The starting design was an 87-residue minibinder that lay with its fourth and fifth helices against a response regulator from Rheinheimera, covering a helical patch and the adjoining loops.

Target sequence: MTVRVLILDDSKICRIFLANYLQDLLPKAQIIQAESGDDAVAQAAKNDIQLAILDYNVPDLTGLLVANKIRQSQPGCELALLTANLMRSVEEQAEESGVRYYRKPITADVTRQILQDSHFI

Starting binder sequence: NYLLALGASKSLEERVKIILEAVEKVPPDALIKVILKSFPSFDDIWKFMAEAFKKAPPSLKAALQKFFIELHKAVKKKKKEEAARNQ

Predicted structure:
């Protein structure tokens, strides 16, 4: 079974870093990239997604709203928020929504932690 | 000299090889100036960043990532200045 990981970030350079770390740690994963919340929801509707790694600040939706929409279409999908947004209210909202909260910068360590917490490594 | 080699580089492969050797040894601002002056296009800079990051050994990725964040900022600034000039 191929592990498909959706990454949502409106910054192309962030997607380059995260996709590379994911591929290093989980070489057989297929990485689906989205630059908007609507695109992420659409990708999740037409692909089996085992893990979604979502930035909070995207141009059209919040990452938490995207997480809720993905959960509705794929209830078994692991959900992770990875963001530079340091507001405690965002962290608390993620916890209340059952979405794990991680902080940028995007590093090998944070990527490994997301994969370990999601039980892929 | 890494700056002279980078400025004279002709291919993506050469540029990637040079940056992987230079990124921890040469001041970032000097490397950025050479890249912005000598690389043919912003698209070539994007290809350079992606390929270099892909090929970097794990021990170098943090330093390279930090450098590429600064290079990206400089590219955005230069693009904005060129757009303003064309107004």
């Amino acid at each position: 079974m191929t592990v498909r990981v959706l990454i949502l970030d409106d910054s192309k350079i962030c997607r380059i870093f995260l996709a590379n770390y994911l591929q290093d740690l989980l070489p057989k994963a297929q990485i689906i990239q989205a630059e908007s919340g609507d695109d992420a929801v659409a990708q999740a509707a037409k692909n089996d997604i085992q893990l979604a790694i979502l930035d909070y600040n995207v141009p059209d939706l919040t990452g938490l709203l995207v997480a809720n929409k993905i959960r509705q279409s794929q209830p078994g999908c692991e959900l992770a928020l990875l963001t530079a947004n340091l507001m405690r209210s965002v962290e608390e909202q993620a916890e209340e929504s059952g979405v794990r909260y991680y902080r940028k910068p995007i590093t090998a360590d944070v990527t490994r932690q997301i994969l370990q917490d999601s039980h892929f490594i | 000299n890494y700056l002279l080699a980078l400025g004279a580089s002709k291919s993506l492969e050469e540029r990637v090889k040079i940056i992987l050797e230079a990124v921890e040894k040469v001041p970032p601002d000097a490397l950025i100036k050479v890249i912005l002056k000598s690389f043919p296009s912003f698209d070539d800079i994007w290809k350079f960043m992606a390929e270099a990051f892909k090929k970097a050994p794990p021990s170098l990725k943090a330093a390279l990532q930090k450098f590429f964040i600064e290079l990206h900022k400089a590219v955005k600034k230069k693009k904005k200045e060129e757009a303003a000039r064309n107004q």

All structures here were modelled, and every stated effect on binding came from calculation rather than from the bench.

On binder helix 4, Trp46 rested against target Lys12, Ile13 and Ile16, Met49 against Ile13, Ala50 against Ile16, and Phe53 against Phe17, Asn20 and Tyr21. On helix 5, Gln65, Phe68 and Ile69 gathered around target Phe17, while His72 met target Ile13. Binder Lys61 made a hydrogen bond to target Asn20 and a salt bridge to Asp24, and binder Gln65 hydrogen-bonded to target Tyr21 and the backbone of Ile106. Each mutant was made from the best design so far and compared with it.

## Mutant 1: Trp46Tyr

Trp46Tyr placed a smaller aromatic ring where tryptophan had touched target Lys12, Ile13 and Ile16. Predicted binding was improved, and the mutant became the best design so far. Tyr46 kept only the Lys12 contact, so the contacts alone did not explain the gain.

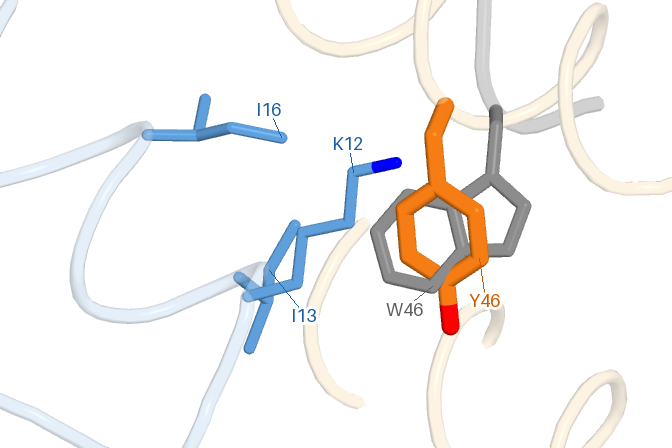
Trp46Tyr with target Lys12, Ile13 and Ile16; in the close-ups the old side chain is gray, the new one orange and the target's residues blue. Each close-up shows one of several predicted models, with close polar atoms joined by dashes; the text goes by what most predictions agree on, which may be fewer bonds.

## Mutant 2: Tyr46Asn

Tyr46Asn exchanged the ring lying against target Lys12 for a short amide. This was predicted to weaken binding greatly, and tyrosine stayed. Asn46 still reached Lys12, but probably offered less surface to the lysine's long hydrocarbon stem.

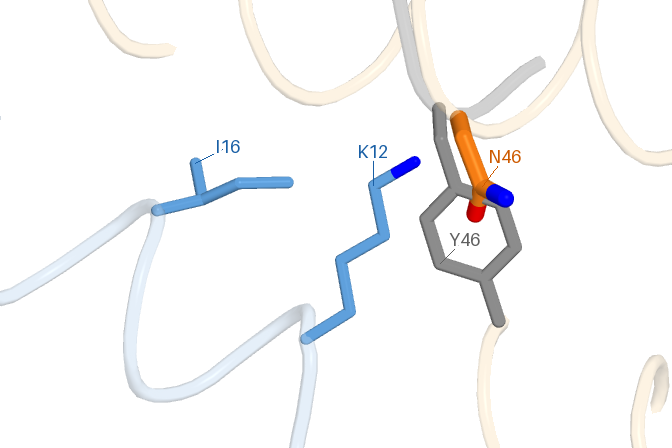
Tyr46Asn with target Lys12 and Ile16.

## Mutant 3: Ala50Leu + Phe53Trp

Ala50Leu + Phe53Trp enlarged two helix 4 residues, the alanine facing target Ile16 and the phenylalanine facing Phe17, Asn20 and Tyr21. Predicted binding was sharply reduced, and the pair was dropped. The binder could not be placed reliably on the target. Crowding was a plausible cause, though either substitution might have been responsible.

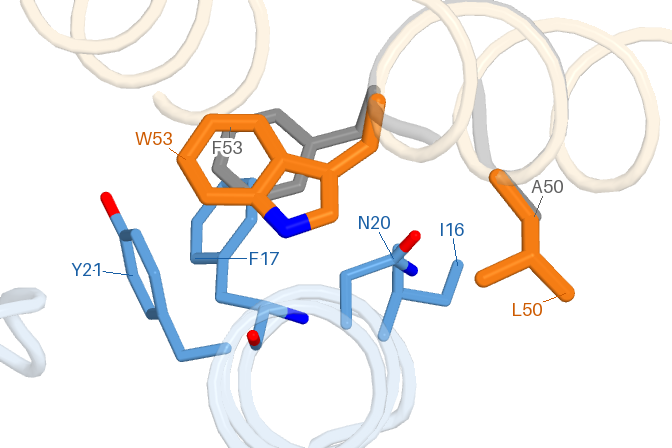
Ala50Leu + Phe53Trp, overlaid on the earlier design's pose, with target Ile16, Phe17, Asn20 and Tyr21.

## Mutant 4: Tyr46Glu + Phe53Arg

Tyr46Glu + Phe53Arg put charges in place of two rings, one against target Lys12 and the other against Phe17, Asn20 and Tyr21. The combination was predicted to be highly deleterious and was discarded. No dependable model of the complex emerged. Glutamate can pair with lysine, but any such attraction apparently failed to offset the loss of aromatic packing.

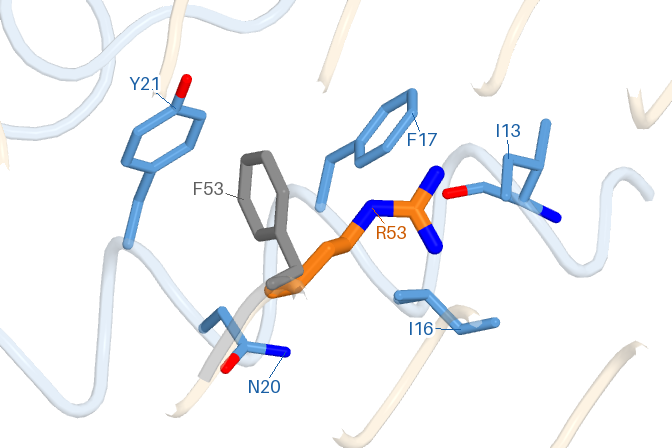
Phe53Arg, overlaid on the earlier design's pose, with target Ile13, Ile16, Phe17, Asn20 and Tyr21.

## Mutant 5: Phe68Tyr

Phe68Tyr added a hydroxyl to a helix 5 ring that touched target Phe17. It was predicted to be very harmful, so phenylalanine remained. Tyr68 still met Phe17, but neighboring binder Ile69 no longer did, suggesting that the hydroxyl disturbed a closely fitted nonpolar cluster.

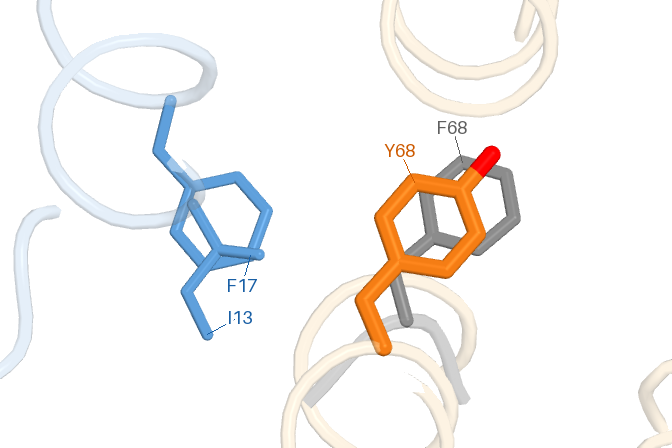
Phe68Tyr with target Ile13 and Phe17.

## Mutant 6: Ala63Ile

Ala63Ile enlarged a helix 5 residue that had no consistent contact with the target. Predicted binding was essentially unchanged, and the substitution was not carried forward. Ile63 also made no lasting contact, which probably explained the tolerance.

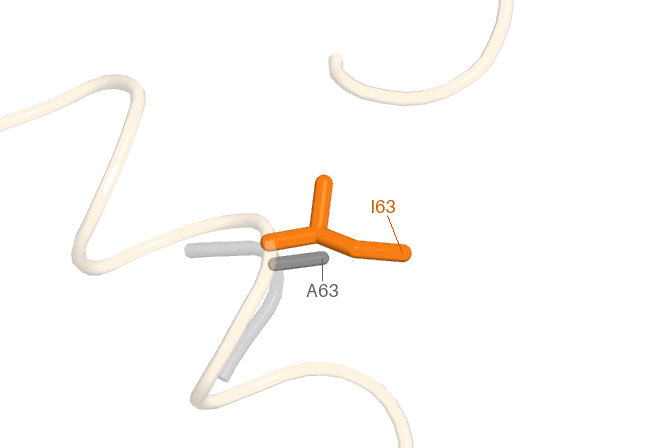
Ala63Ile, with no target residue near enough to be drawn.

## Mutant 7: Lys61Ser + Gln65Tyr

Lys61Ser + Gln65Tyr altered two polar residues on helix 5. Lys61 had formed a salt bridge with target Asp24, while Gln65 had touched Phe17 and hydrogen-bonded to Tyr21 and the Ile106 backbone. The pair was predicted to weaken binding severely and was rejected. The binder's position became uncertain. Serine lacks lysine's reach and charge, and tyrosine cannot copy glutamine's amide, so either change could have contributed.

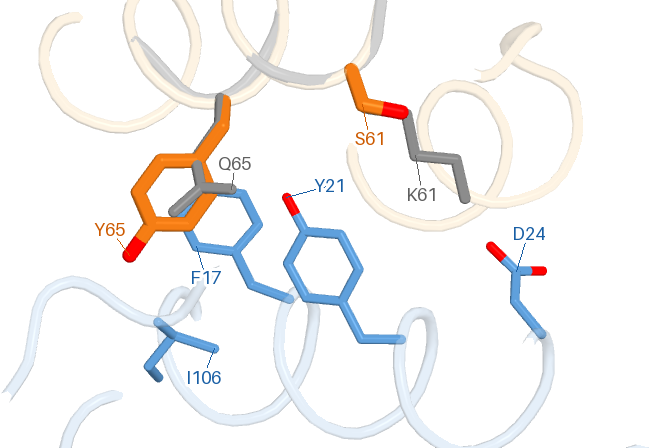
Lys61Ser + Gln65Tyr, overlaid on the earlier design's pose, with target Phe17, Tyr21, Asp24 and Ile106.

## Mutant 8: Asp43Glu + Phe53Ser

Asp43Glu + Phe53Ser lengthened a helix 4 acid that only grazed target Lys12 and removed the ring against Phe17, Asn20 and Tyr21. Predicted binding was greatly reduced, and neither substitution was kept. No trustworthy arrangement of the two proteins was found. Loss of the ring seemed the likelier cause, but the changes were not separated.

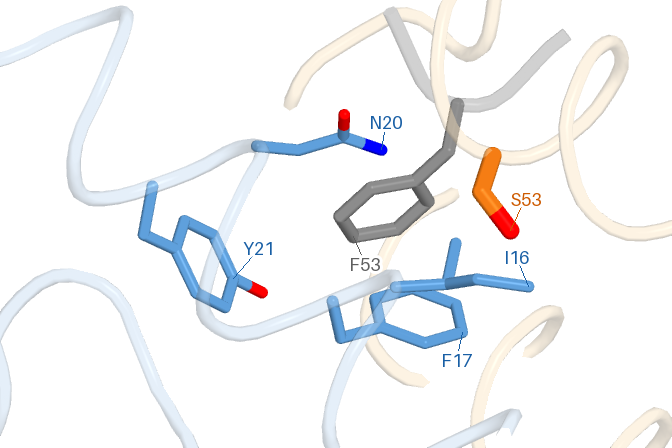
Phe53Ser with target Ile16, Phe17, Asn20 and Tyr21.

## Mutant 9: Ala50Leu

Ala50Leu, this time alone, enlarged the methyl group facing target Ile16. It was predicted to be strongly deleterious, and alanine was retained. Leu50 touched Ile16 but gained no other partner, and its bulk may have held the helices apart. This substitution could thus have sufficed for the loss in mutant 3, leaving the effect of Trp53 unknown.

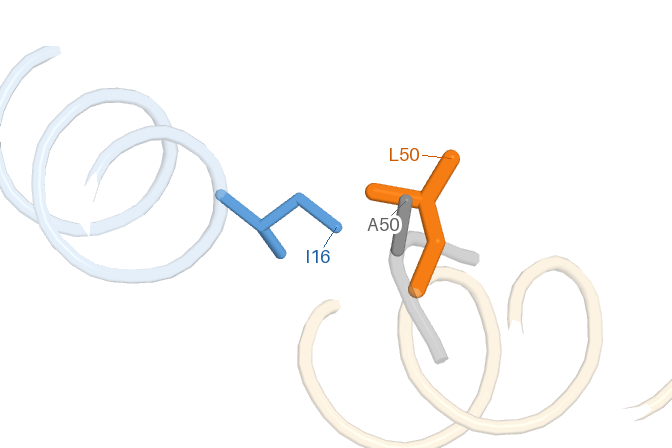
Ala50Leu with target Ile16.

## Mutant 10: Tyr46Phe + Lys54Arg

Tyr46Phe + Lys54Arg removed the hydroxyl from the ring against target Lys12 and replaced a helix 4 lysine that just brushed Asn20. Predicted binding was reduced, though less drastically than with Tyr46Asn, and the pair was set aside. Both new residues kept the contacts of the old ones. The tyrosine hydroxyl may have mattered, but the arginine could equally have been responsible.

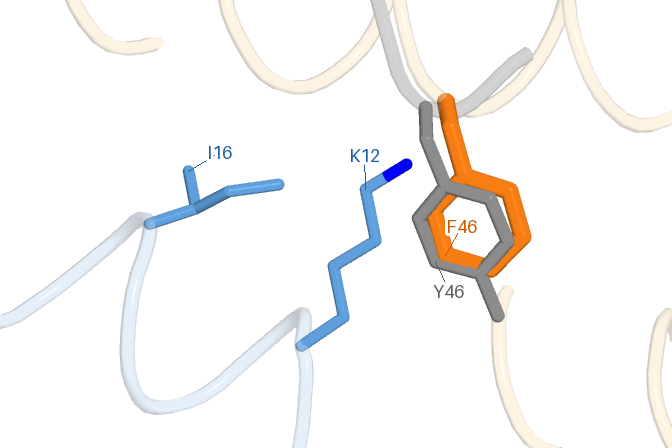
Tyr46Phe with target Lys12 and Ile16.

## Mutant 11: Phe53Ile

Phe53Ile put a branched aliphatic side chain in place of the ring spanning target Phe17, Asn20 and Tyr21. The substitution was predicted to be very harmful and was not adopted. Ile53 touched only Asn20. Hydrophobicity alone seemed insufficient without the reach and flat face needed to meet both target rings.

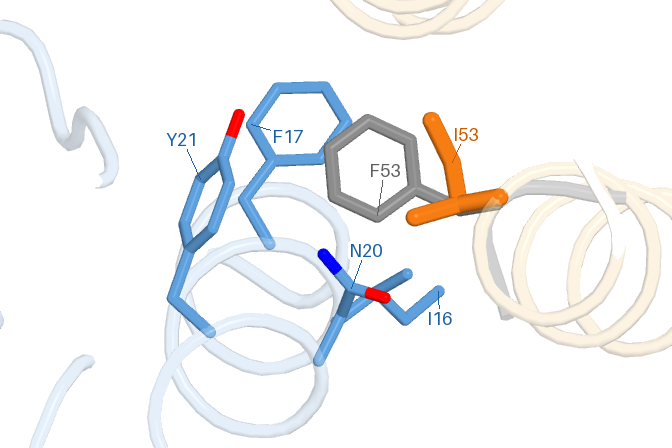
Phe53Ile with target Ile16, Phe17, Asn20 and Tyr21.

## Mutant 12: Gln65Lys

Gln65Lys introduced a positive charge where glutamine had touched target Phe17 and hydrogen-bonded to Tyr21 and the Ile106 backbone. Predicted binding was much reduced, so glutamine stayed. Lys65 preserved the Phe17 and Ile106 interactions but not the bond to Tyr21. Binder Met49 also lost contact with target Ile13, and binder Phe68 with target Phe17, suggesting that the longer, charged side chain unsettled the wider interface.

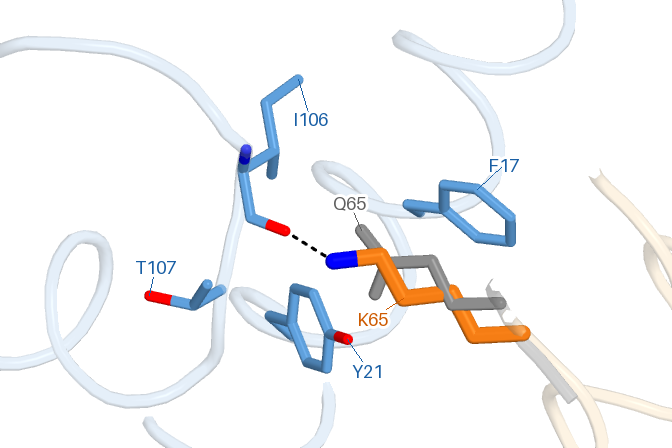
Gln65Lys with target Phe17, Tyr21, Ile106 and Thr107.

## Mutant 13: Met49Val + Phe68Asp

Met49Val + Phe68Asp shortened the residue touching target Ile13 and put an acid in place of a ring against Phe17. Together they were predicted to weaken binding greatly and were abandoned. The modelled complex was unreliable. Burying a charge in nonpolar surroundings is usually costly, although valine's shorter reach may also have counted.

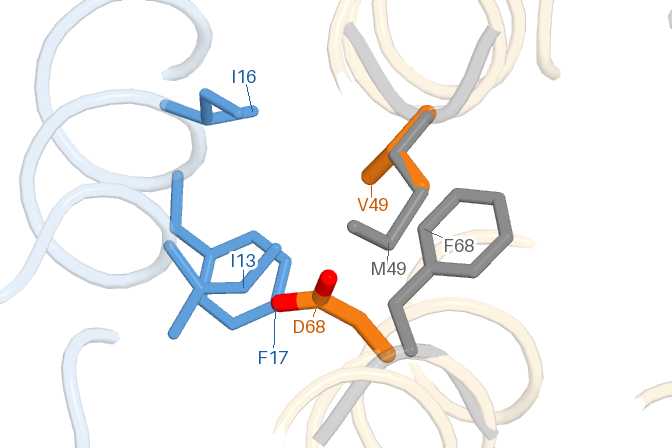
Met49Val + Phe68Asp, overlaid on the earlier design's pose, with target Ile13, Ile16 and Phe17.

## Mutant 14: Phe53Ile + Gln65Trp

Phe53Ile + Gln65Trp changed two residues that both met target Phe17 and Tyr21, the glutamine also bonding to the Ile106 backbone. The pair was predicted to be severely deleterious and went no further. No binding position could be assigned with confidence. Phe53Ile had already caused a large predicted loss alone, and a new ring at position 65 evidently did not rescue it.

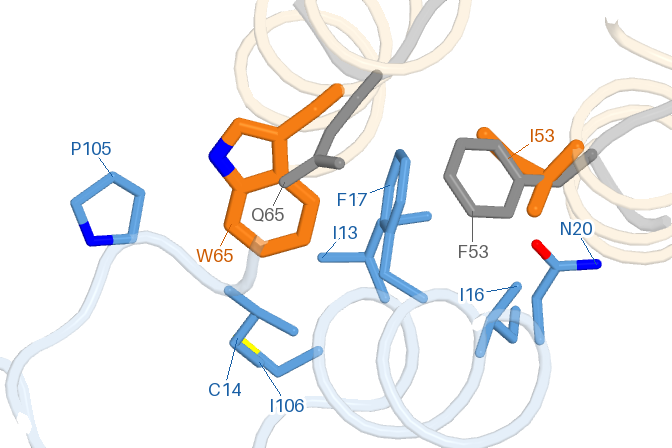
Phe53Ile + Gln65Trp with target Ile13, Cys14, Ile16, Phe17, Asn20, Pro105 and Ile106.

## Mutant 15: Phe68Trp

Phe68Trp enlarged the ring against target Phe17 to an indole. Predicted binding was sharply reduced, and Phe68 was kept. The model left the binder's placement in doubt. Taken with Phe68Tyr, this suggested a space with little room for a larger or more polar ring.

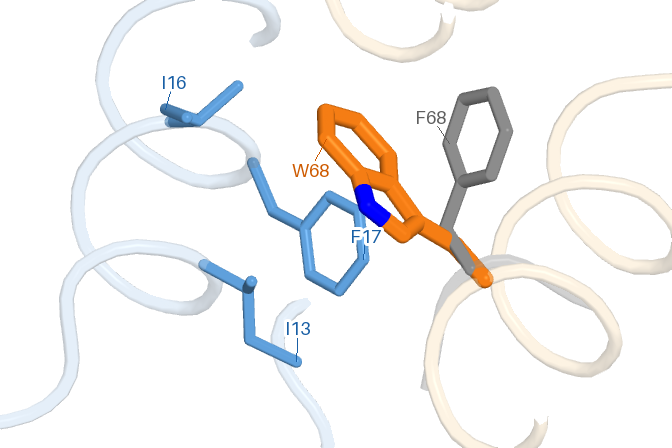
Phe68Trp with target Ile13, Ile16 and Phe17.

## Mutant 16: Ala50Asp

Ala50Asp placed a carboxylate where alanine had touched target Ile16. It was predicted to be highly harmful and was discarded. Asp50 gained a hydrogen bond to target Asn20 but lost the Ile16 packing. Since leucine had also fared poorly, the site appeared to need a small side chain, with charge probably an added burden.

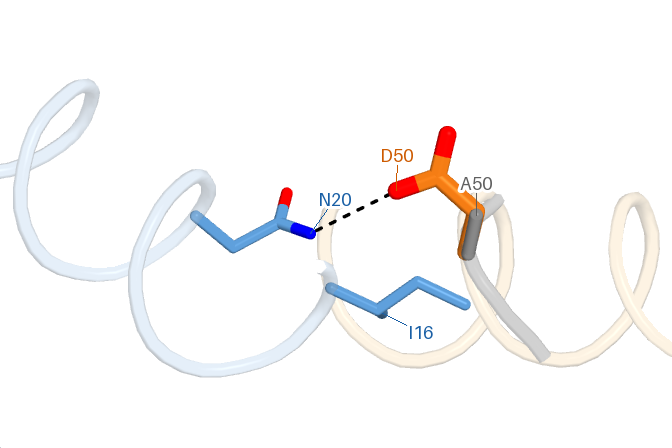
Ala50Asp with target Ile16 and Asn20.

## Mutant 17: Ile69Leu + His72Glu

Ile69Leu + His72Glu changed two helix 5 residues, the isoleucine against target Phe17 and the histidine against Ile13. The pair was predicted to strengthen binding, and the mutant became the best design so far. Leu69 maintained the Phe17 contact. Glu72 lay against target Ser11 and Ile13 and hydrogen-bonded to Ser11 and the backbone of Lys12 and Ile13. Backbone NH groups at the start of a helix lack their usual partners, so a carboxylate probably suited this spot, though neither substitution was tested alone.

Elsewhere, binder Lys61 gave up its salt bridge to target Asp24 and came to rest against Tyr21, while binder Gln65 lost its hydrogen bond to Tyr21.

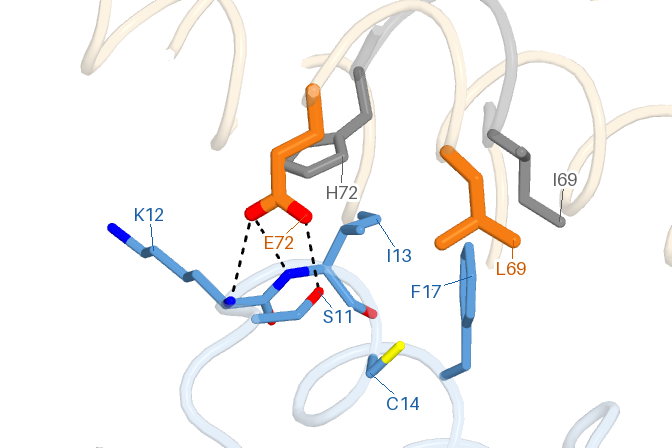
Ile69Leu + His72Glu with target Ser11, Lys12, Ile13, Cys14 and Phe17.

## Mutant 18: Phe53Leu

Phe53Leu put another aliphatic residue in place of the ring against target Phe17, Asn20 and Tyr21. Predicted binding was greatly reduced, and phenylalanine remained. Leu53 touched Ile16 and Phe17 but lost Asn20 and Tyr21, while binder Leu69 shifted from target Phe17 to Ile13. Like isoleucine, leucine seemed unable to span the patch that the ring had covered.

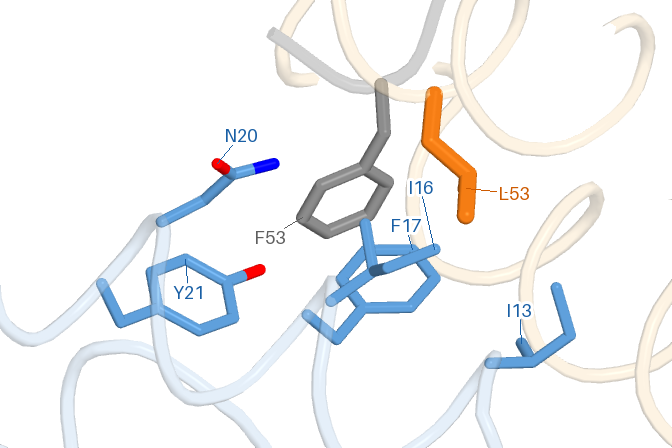
Phe53Leu with target Ile13, Ile16, Phe17, Asn20 and Tyr21.

## The resulting design

The best design overall was mutant 17, carrying Trp46Tyr + Ile69Leu + His72Glu. Its interface was modelled with confidence, and its predicted binding was greatly improved over that of the starting design.

Final binder sequence: NYLLALGASKSLEERVKIILEAVEKVPPDALIKVILKSFPSFDDIYKFMAEAFKKAPPSLKAALQKFFLELEKAVKKKKKEEAARNQ

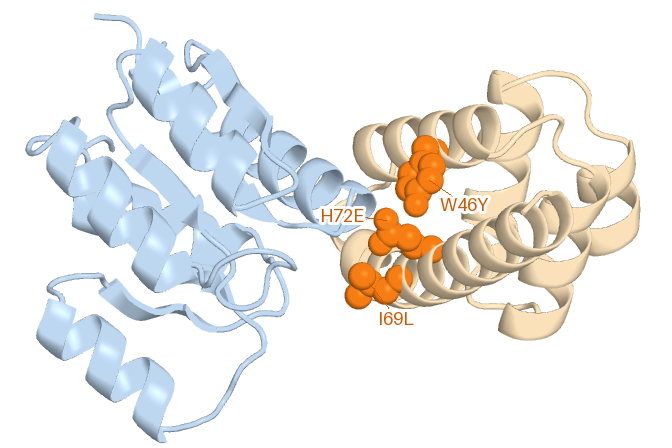
The whole final complex, with the target pale blue, the binder pale orange and side chains that differ from the start as orange spheres.

The predictions favored a closely fitted nonpolar core around target Phe17, with phenylalanine at binder positions 53 and 68 and an aliphatic residue at 69. On helix 4 they favored tyrosine at 46 against target Lys12 and a small alanine at 50 against Ile16. Met49 covered target Ile13, although it was never varied alone.

Around this core, the preferred polar groups were glutamine at binder position 65, bonded to the target Ile106 backbone, and glutamate at 72, introduced together with Leu69 and bonded to target Ser11 and the adjacent backbone. Binder Lys61 ended with a hydrogen bond to target Asn20 and packing on Tyr21, and its salt bridge appeared dispensable. The predictions argued against bulk or charge at binder position 50, nonaromatic residues at 53, larger or more polar rings at 68, lysine at 65 and a short amide at 46.